# Reading side-chain swaps in a minibinder for a PIN domain-containing protein

Target, a PIN domain-containing protein: MIAASPPPRVVLDTNVCLDIFLFHDAQSAALHVAMREGRIQAVTRSDCRAEWLRVLHYPQVPIGAEARPGIEAAFDALVHCLPDEQATASPEVSLPRCADPDDQMFLELAQAAGARWLVSKDNELLKLAPRCARDGLFWIGLPQAWSPRHG

Starting binder, 69 residues: SREMERRLEEMLRREGVPEDMRREIMRQYREERRRGLKRIIKYMFYFIMHVMRQRGLGRAARALDRLRQ

This is the structural model for those sequences.
Amino acid sequence: MIAASPPPRVVLDTNVCLDIFLFHDAQSAALHVAMREGRIQAVTRSDCRAEWLRVLHYPQVPIGAEARPGIEAAFDALVHCLPDEQATASPEVSLPRCADPDDQMFLELAQAAGARWLVSKDNELLKLAPRCARDGLFWIGLPQAWSPRHG
Amino acid sequence: SREMERRLEEMLRREGVPEDMRREIMRQYREERRRGLKRIIKYMFYFIMHVMRQRGLGRAARALDRLRQ
């Protein structure tokens, strides 16, 4: 057996995290299985994880408060939170600007972590997919379109 | 924002969303608008669309998706 490479990295926007960890959405199942089997490594950083936690604690979340700790634990078991020093985009790298400035952190994280994929359901992030592919940055796409062969 | 509230309520009626669900959606929208947090409203709509799809209201969920954009 040849020595294994470290698994390629994926960044998930908050909606995809909800699909995986809260809703168990079937369209994200291939992605979730790849994460559980260690074939890809999901990564986050402090501000992206903070948004995940803030959204999970909204009163409108359709779960009981008793279920939240288990969902938080499942996220933290599979999504590696990088130190901010290792997850800050280089100022020399020209990242496209997302029309939603609150989503720029996912682009920064994906570049800084050397992620192969940014998985998102946000139309403003998805609009950047052709430019990110052309510039050799990372793949952007829907969870149901994700495959280990992309990127 | 008052126009978005009117459009939301009209869309919910037009798409046949049950009255009890419409009341709860409008209550949530008004509360989050008072808080002034656009990002919270974004995720509130996402949660509502997901519940709609699970209850067989897929057309209403697509209409909400178009309205929020």

The target site has an acidic patch (Glu51, Asp100, Asp102, Asp103, Asp122) and a largely nonpolar surface (Leu18, Phe23, Val55), joined by a loop carrying Tyr58, Gln60, Val61 and Pro62. The binder meets it mainly with helix 3. Every structure and outcome here comes from prediction, and none has been measured.

Each trial makes one or more swaps in the binder and is compared with the baseline, the best design up to that point.

## Trial 1

What happens on changing glutamine 69 to arginine at the binder's C-terminus?

Result: The variant is level with the baseline by the score and is not kept. Gln69 only grazes target Asn123, whereas Arg69 rests against it and forms a hydrogen bond. A bond made by a chain end, which is often mobile, may be worth little.

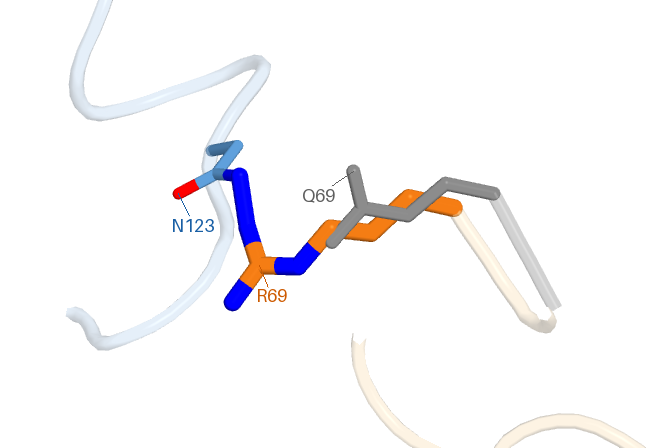
Glutamine 69 to arginine, with the old side chain in gray, the new one in orange and target Asn123 in blue. Throughout, dashed lines are the polar contacts of just the one model drawn; the text counts only contacts that most of the models share.

## Trial 2

How does phenylalanine 47 to leucine, in helix 3, fare?

Result: By the score the two are about equal, so the baseline stays. Phe47 lies against target Leu18, Phe23, Val55, Gln60, Val61 and Pro62, while the smaller leucine meets Phe23, Tyr58 and Val61. Other contacts shift, with binder Arg39 trading target Asp100 for Asp13. Nonpolar contact with Phe23 and Val61 may be enough here.

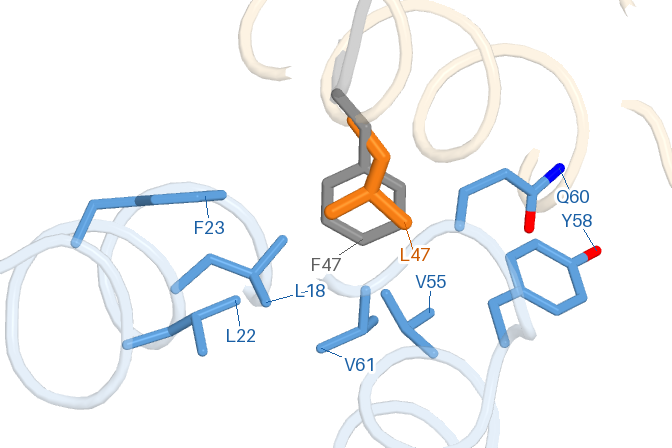
Phenylalanine 47 to leucine, among target residues including Phe23, Tyr58 and Val61.

## Trial 3

What does methionine 44 to glutamine do in helix 3?

Result: This swap is inferior by the score and is dropped. Met44 only brushes target Gln60, yet the variant cannot be reliably placed on the target. The contacts do not explain the loss.

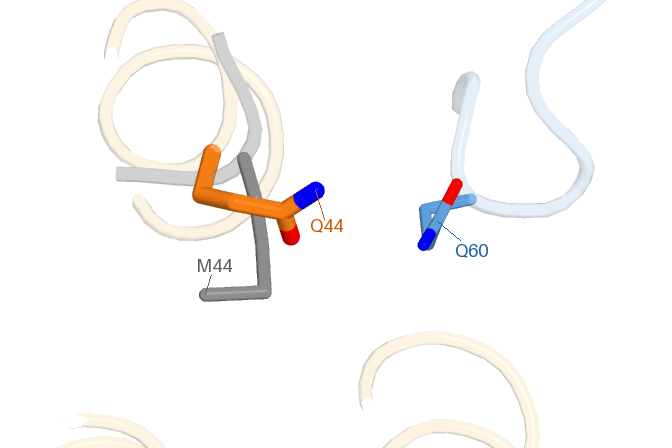
Methionine 44 to glutamine, beside target Gln60.

## Trial 4

What about tyrosine 43 to isoleucine together with tyrosine 46 to asparagine, both in helix 3?

Result: The pair is inferior by the score and is set aside. In the baseline, Tyr43 sits among target Thr14, Asn15, Val55 and Tyr58 and hydrogen-bonds to Glu51. Binder Tyr46 touches target Asn15 and Leu18 and bonds to Asp19. With both rings gone, no dependable binding mode is predicted, though neither swap can be blamed alone.

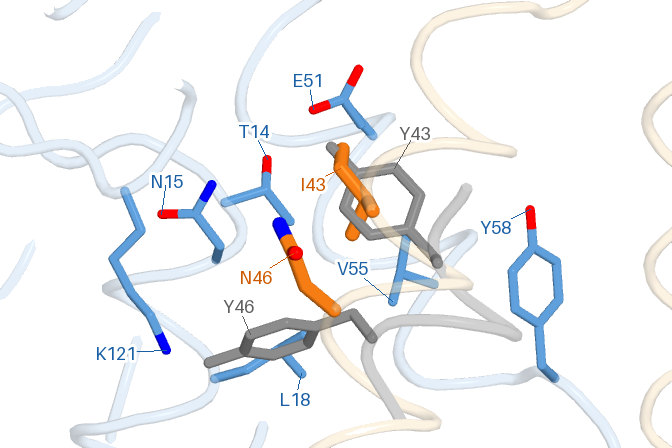
Tyrosine 43 to isoleucine and tyrosine 46 to asparagine, with target Asn15, Leu18, Glu51 and Tyr58.

## Trial 5

How does the design respond to lysine 42 to tyrosine in helix 3?

Result: It is inferior by the score, and lysine stays. Lys42 forms salt bridges with target Asp100, Asp103 and Asp122, while the variant's position on the target is uncertain. A neutral ring probably cannot replace a positive charge among these carboxylates.

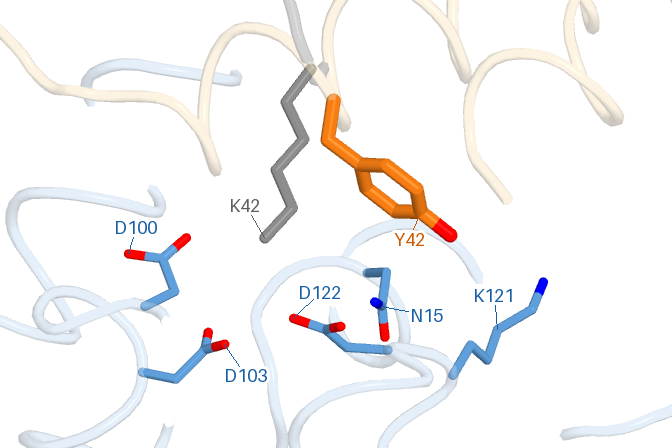
Lysine 42 to tyrosine, with target Asp100, Asp103 and Asp122.

## Trial 6

What follows from lysine 42 to histidine plus methionine 44 to isoleucine, in the same helix?

Result: By the score this variant is inferior, and it is not kept. It has no trustworthy predicted complex. Histidine is shorter than lysine and mostly uncharged at neutral pH, so it likely serves the target aspartates poorly. Isoleucine, which suits helices less than methionine does, may also contribute.

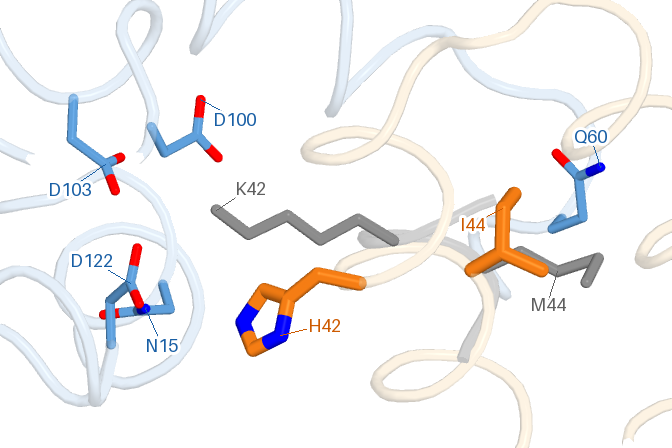
Lysine 42 to histidine and methionine 44 to isoleucine, with target Gln60, Asp100, Asp103 and Asp122.

## Trial 7

How do arginine 39 to leucine and tyrosine 43 to isoleucine, both in helix 3, fare together?

Result: They are inferior by the score, leaving the baseline unchanged. Arg39 pairs with target Glu51, Asp100, Asp102 and Asp103, and leucine has no charge to offer them. Isoleucine also lacks the ring of Tyr43. The variant finds no reliable placement, and the two effects cannot be separated.

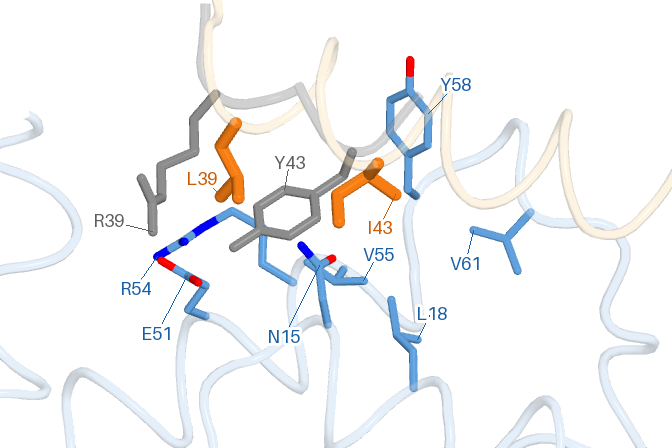
Arginine 39 to leucine and tyrosine 43 to isoleucine, with target Glu51, Val55 and Tyr58.

## Trial 8

What does tyrosine 43 to alanine do on its own?

Result: The swap is inferior by the score and is discarded. A methyl group cannot fill the space that the ring occupies between target Thr14, Asn15, Glu51, Val55 and Tyr58, and the prediction no longer settles on a binding mode. This suggests that Tyr43 is an anchor.

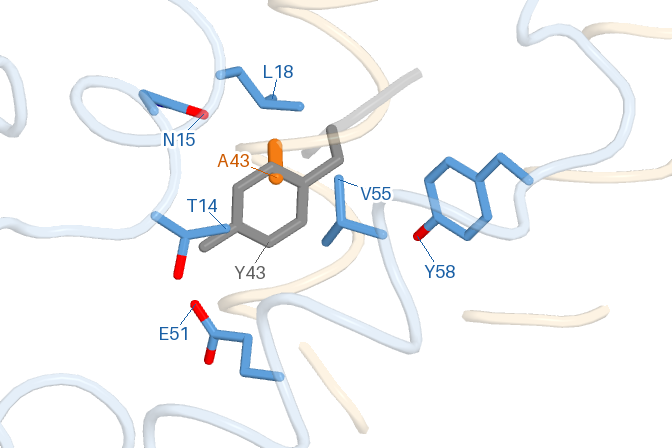
Tyrosine 43 to alanine, with target Thr14, Glu51, Val55 and Tyr58.

## Trial 9

What comes of isoleucine 40 to glutamine, early in helix 3?

Result: The variant is far superior by the score and becomes the baseline. Ile40 leans on target Tyr58, and Gln40 keeps that contact while adding a hydrogen bond to target Gln60. Nearby, binder Tyr43 gains contact with target Leu18 and stops packing against Glu51, though still bonded to it. Glutamine probably suits this partly polar loop by offering both a carbon stem and an amide.

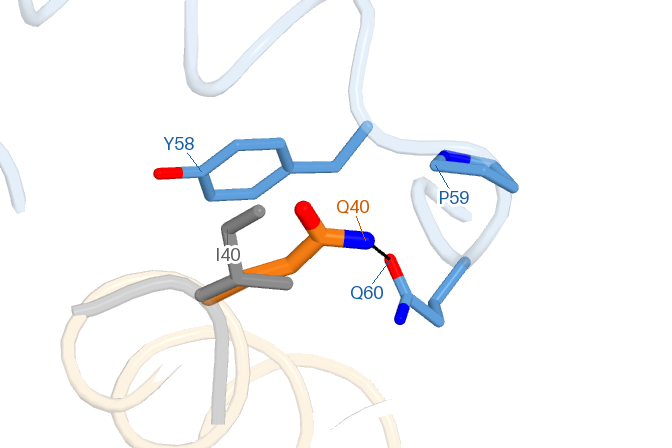
Isoleucine 40 to glutamine, beside target Tyr58, Pro59 and Gln60.

## Trial 10

With Gln40 in place, how does tyrosine 43 to tryptophan compare?

Result: Tryptophan is inferior by the score, so tyrosine remains. Trp43 keeps the contacts with target Thr14, Leu18, Val55 and Tyr58 and adds Asn15, but loses the hydrogen bond to Glu51. Binder Tyr46 rearranges, bonding to target Asp19 and the backbone of Asn15. The larger ring may fit this space less comfortably.

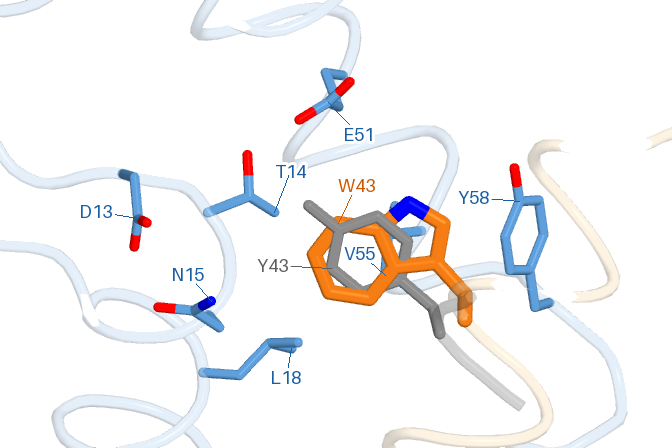
Tyrosine 43 to tryptophan, with target Thr14, Asn15, Leu18 and Glu51.

## Trial 11

And tyrosine 43 to phenylalanine?

Result: This swap is about even with the baseline by the score and is not adopted. Phe43 touches target Thr14, Glu51, Val55 and Tyr58 but cannot hydrogen-bond to Glu51. Binder Tyr46 moves its bond from target Asn15 to Asp19 and gains Leu18 and Phe23. Ring size seems to matter more at position 43 than the hydroxyl does.

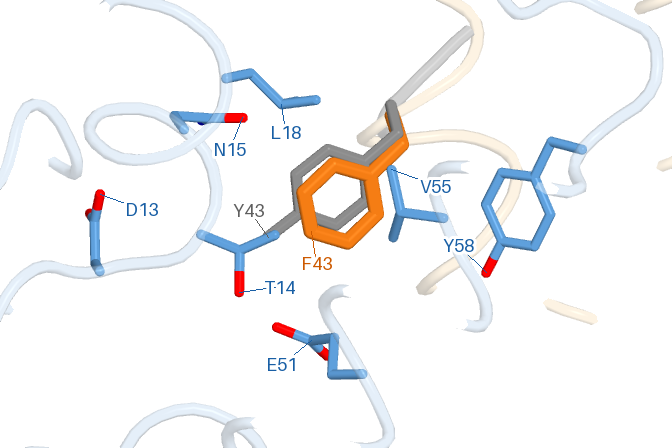
Tyrosine 43 to phenylalanine, with target Thr14, Glu51, Val55 and Tyr58.

## Trial 12

What happens with tyrosine 43 to arginine in helix 3 and glutamine 69 to glutamate at the terminus?

Result: The combination is far inferior by the score and is dropped. No reliable complex is predicted. Arginine puts a flexible, charged chain where the ring met target Leu18, Val55 and Tyr58, and glutamate replaces an amide that bonded to target Asn123. Earlier trials point to the lost ring, but this one does not isolate it.

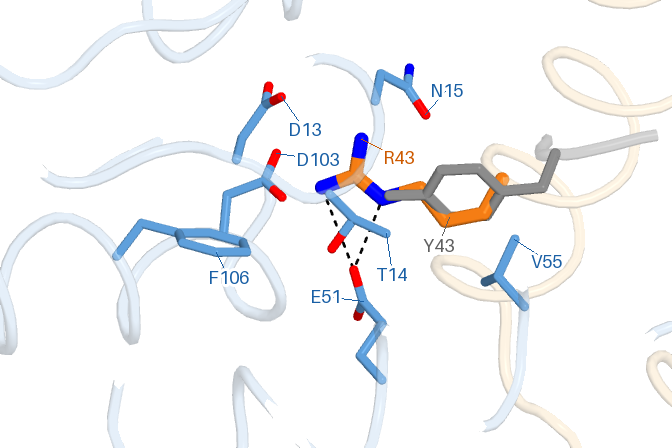
Tyrosine 43 to arginine, with target Asp13, Glu51, Val55 and Asp103.

## Trial 13

What of glutamate 32 to aspartate in helix 2, combined with arginine 39 to proline in helix 3?

Result: Far inferior by the score, the variant is not kept. Its placement on the target is unresolved. Proline cannot form Arg39's salt bridges to target Glu51, Asp100 and Asp103, and may distort the backbone. The shorter aspartate may miss Glu32's hydrogen bond to target Gln60. Either swap could contribute.

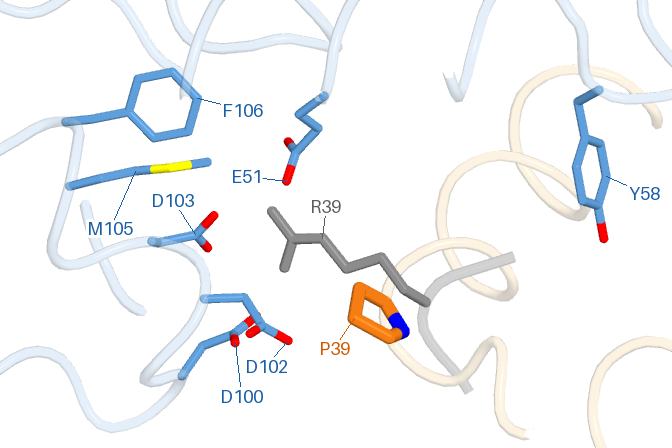
Arginine 39 to proline, with target Glu51, Asp100, Asp102 and Asp103.

## Trial 14

How does phenylalanine 47 to tyrosine, in helix 3, fare?

Result: Tyrosine is superior by the score and joins Gln40 in the baseline. It keeps target Phe23, Val61 and Pro62 but gives up Leu18, Val55, Tyr58 and Gln60. Elsewhere, binder Arg68 gains a hydrogen bond to the backbone of target Lys121, while binder Arg53 nears that lysine's like charge. Binder Gln69 now touches target Asn123 without bonding. These mixed changes do not clearly explain the gain.

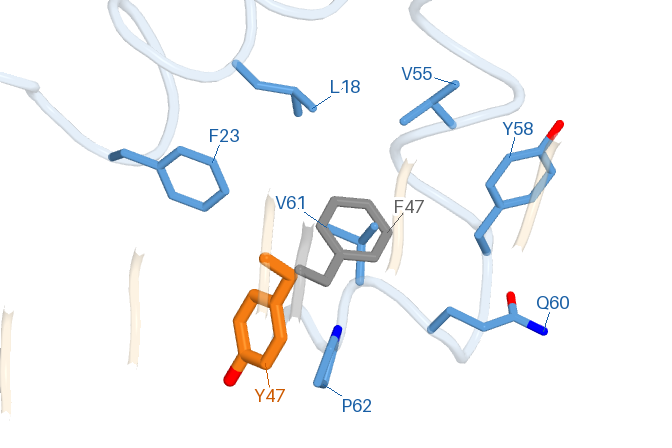
Phenylalanine 47 to tyrosine, among target residues including Phe23, Val61 and Pro62.

## Trial 15

What do arginine 62 to glutamate and aspartate 65 to asparagine do in helix 4?

Result: The score is essentially unchanged, and neither swap is carried forward. Neither position has lasting contact with the target before or after, which probably explains why the altered charges are tolerated.

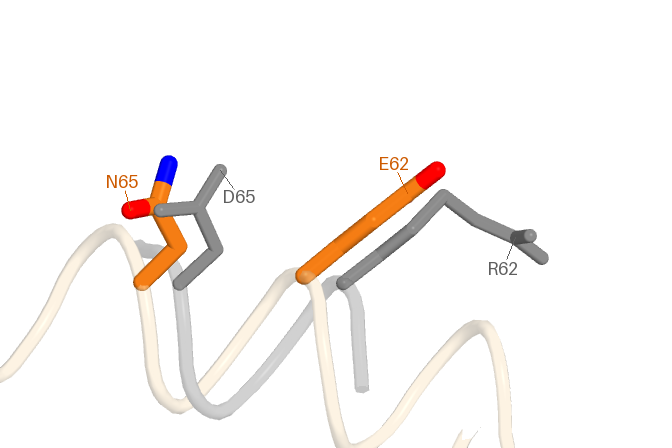
Arginine 62 to glutamate and aspartate 65 to asparagine, with no target residue near enough to draw.

## Trial 16

What about glutamate 32 to alanine in helix 2, with arginine 53 to lysine in helix 3?

Result: Together they are superior by the score, and both enter the baseline. Ala32 only grazes target Gln60, giving up glutamate's hydrogen bond. Lys53, like arginine, pairs with target Asp25 and sits near target Lys121. The contacts show no obvious gain. Removing a negative charge near an acidic target may help, as may alanine's preference for helices, but neither swap can be credited alone.

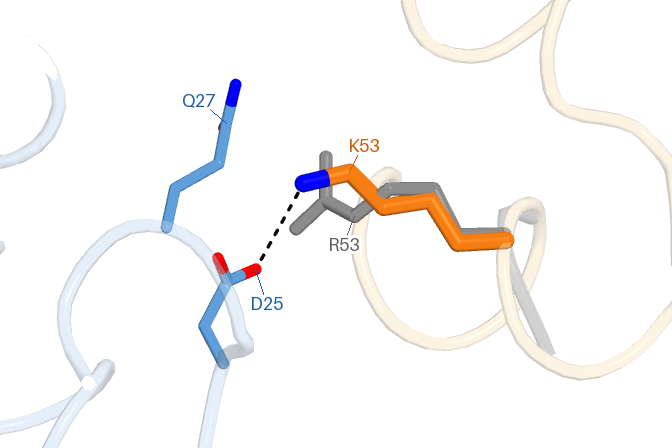
Arginine 53 to lysine, beside target Asp25 and Gln27.

## Trial 17

What is the effect of histidine 50 to tyrosine in helix 3?

Result: The variant is inferior by the score, so histidine stays. Tyr50 keeps the contact with target Phe23 and adds Pro62, and binder Tyr47 gains contacts too. However, binder Gln40 stops packing against target Gln60, and binder Tyr43 loses its bond to target Glu51. The larger ring may shift how the helix sits.

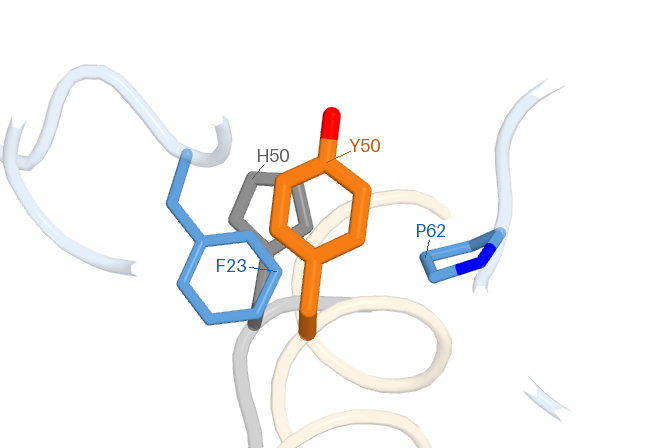
Histidine 50 to tyrosine, beside target Phe23 and Pro62.

## Trial 18

How does isoleucine 25 to valine, in helix 2, compare?

Result: The two are comparable by the score, and the baseline stands. Neither side chain steadily touches the target, so trimming one carbon probably leaves the interface alone.

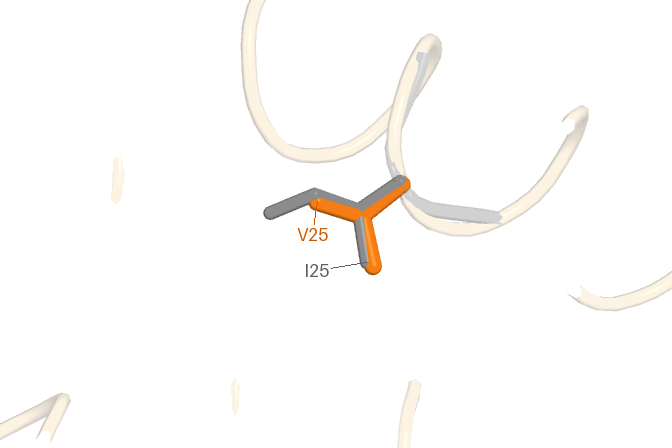
Isoleucine 25 to valine, with no target residue near enough to draw.

## Trial 19

What follows from arginine 39 to asparagine and methionine 44 to histidine, both in helix 3?

Result: By the score the pair is inferior, and it is not kept. Asn39 hydrogen-bonds to target Tyr58 but loses the salt bridges to Glu51, Asp100 and Asp103. His44 rests on target Gln60, as Met44 does in this baseline, and adds a bond to its backbone. Binder Gln28 also bonds to Gln60. The new bonds seem not to repay the lost charge pairing, although the swaps are not tested separately.

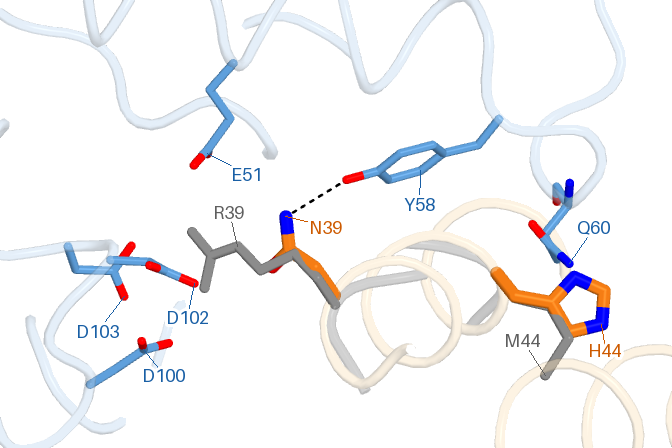
Arginine 39 to asparagine and methionine 44 to histidine, with target Glu51, Tyr58, Gln60, Asp100 and Asp103.

## Which design ranks highest?

The design from trial 16 is the overall best, far superior to the start by the score, and its interface is predicted with confidence. It carries glutamate 32 to alanine, isoleucine 40 to glutamine, phenylalanine 47 to tyrosine and arginine 53 to lysine.

Final binder: SREMERRLEEMLRREGVPEDMRREIMRQYREARRRGLKRQIKYMFYYIMHVMKQRGLGRAARALDRLRQ

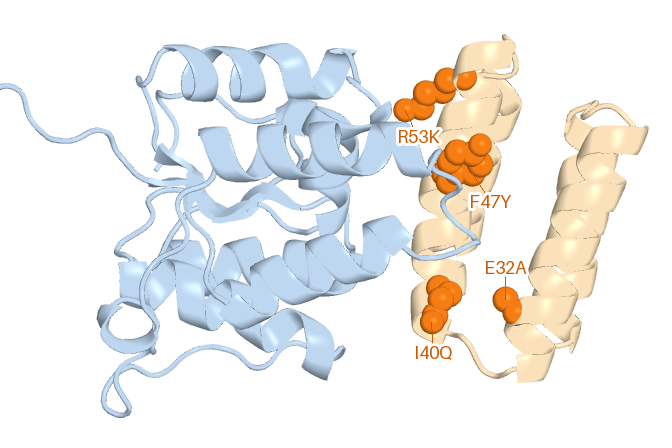
The whole final complex, with the target in pale blue, the binder in pale orange and side chains that differ from the start as orange spheres.

## What does this target want from a binder?

The predictions favor a helix 3 that combines positive charge with well-fitted rings. Binder Arg39 and Lys42 meet the acidic patch, and Lys53 pairs with target Asp25. Glutamine at position 40, against target Tyr58 and Gln60, brings the largest predicted gain.

Position 43 does best with tyrosine or phenylalanine. At 47, tyrosine is favored against target Phe23, Val61 and Pro62, and at 50, histidine ranks above tyrosine. Binder Met44 and Tyr46 appear worth keeping, though Tyr46 is never changed alone. Ala32 and Lys53 are supported only as a pair.

The predictions argue against removing the charge at 39 or 42, and against a much smaller or larger side chain at 43. Swaps away from the interface, at 25, 62 and 65, change little, and extra contacts alone do not ensure better predicted binding.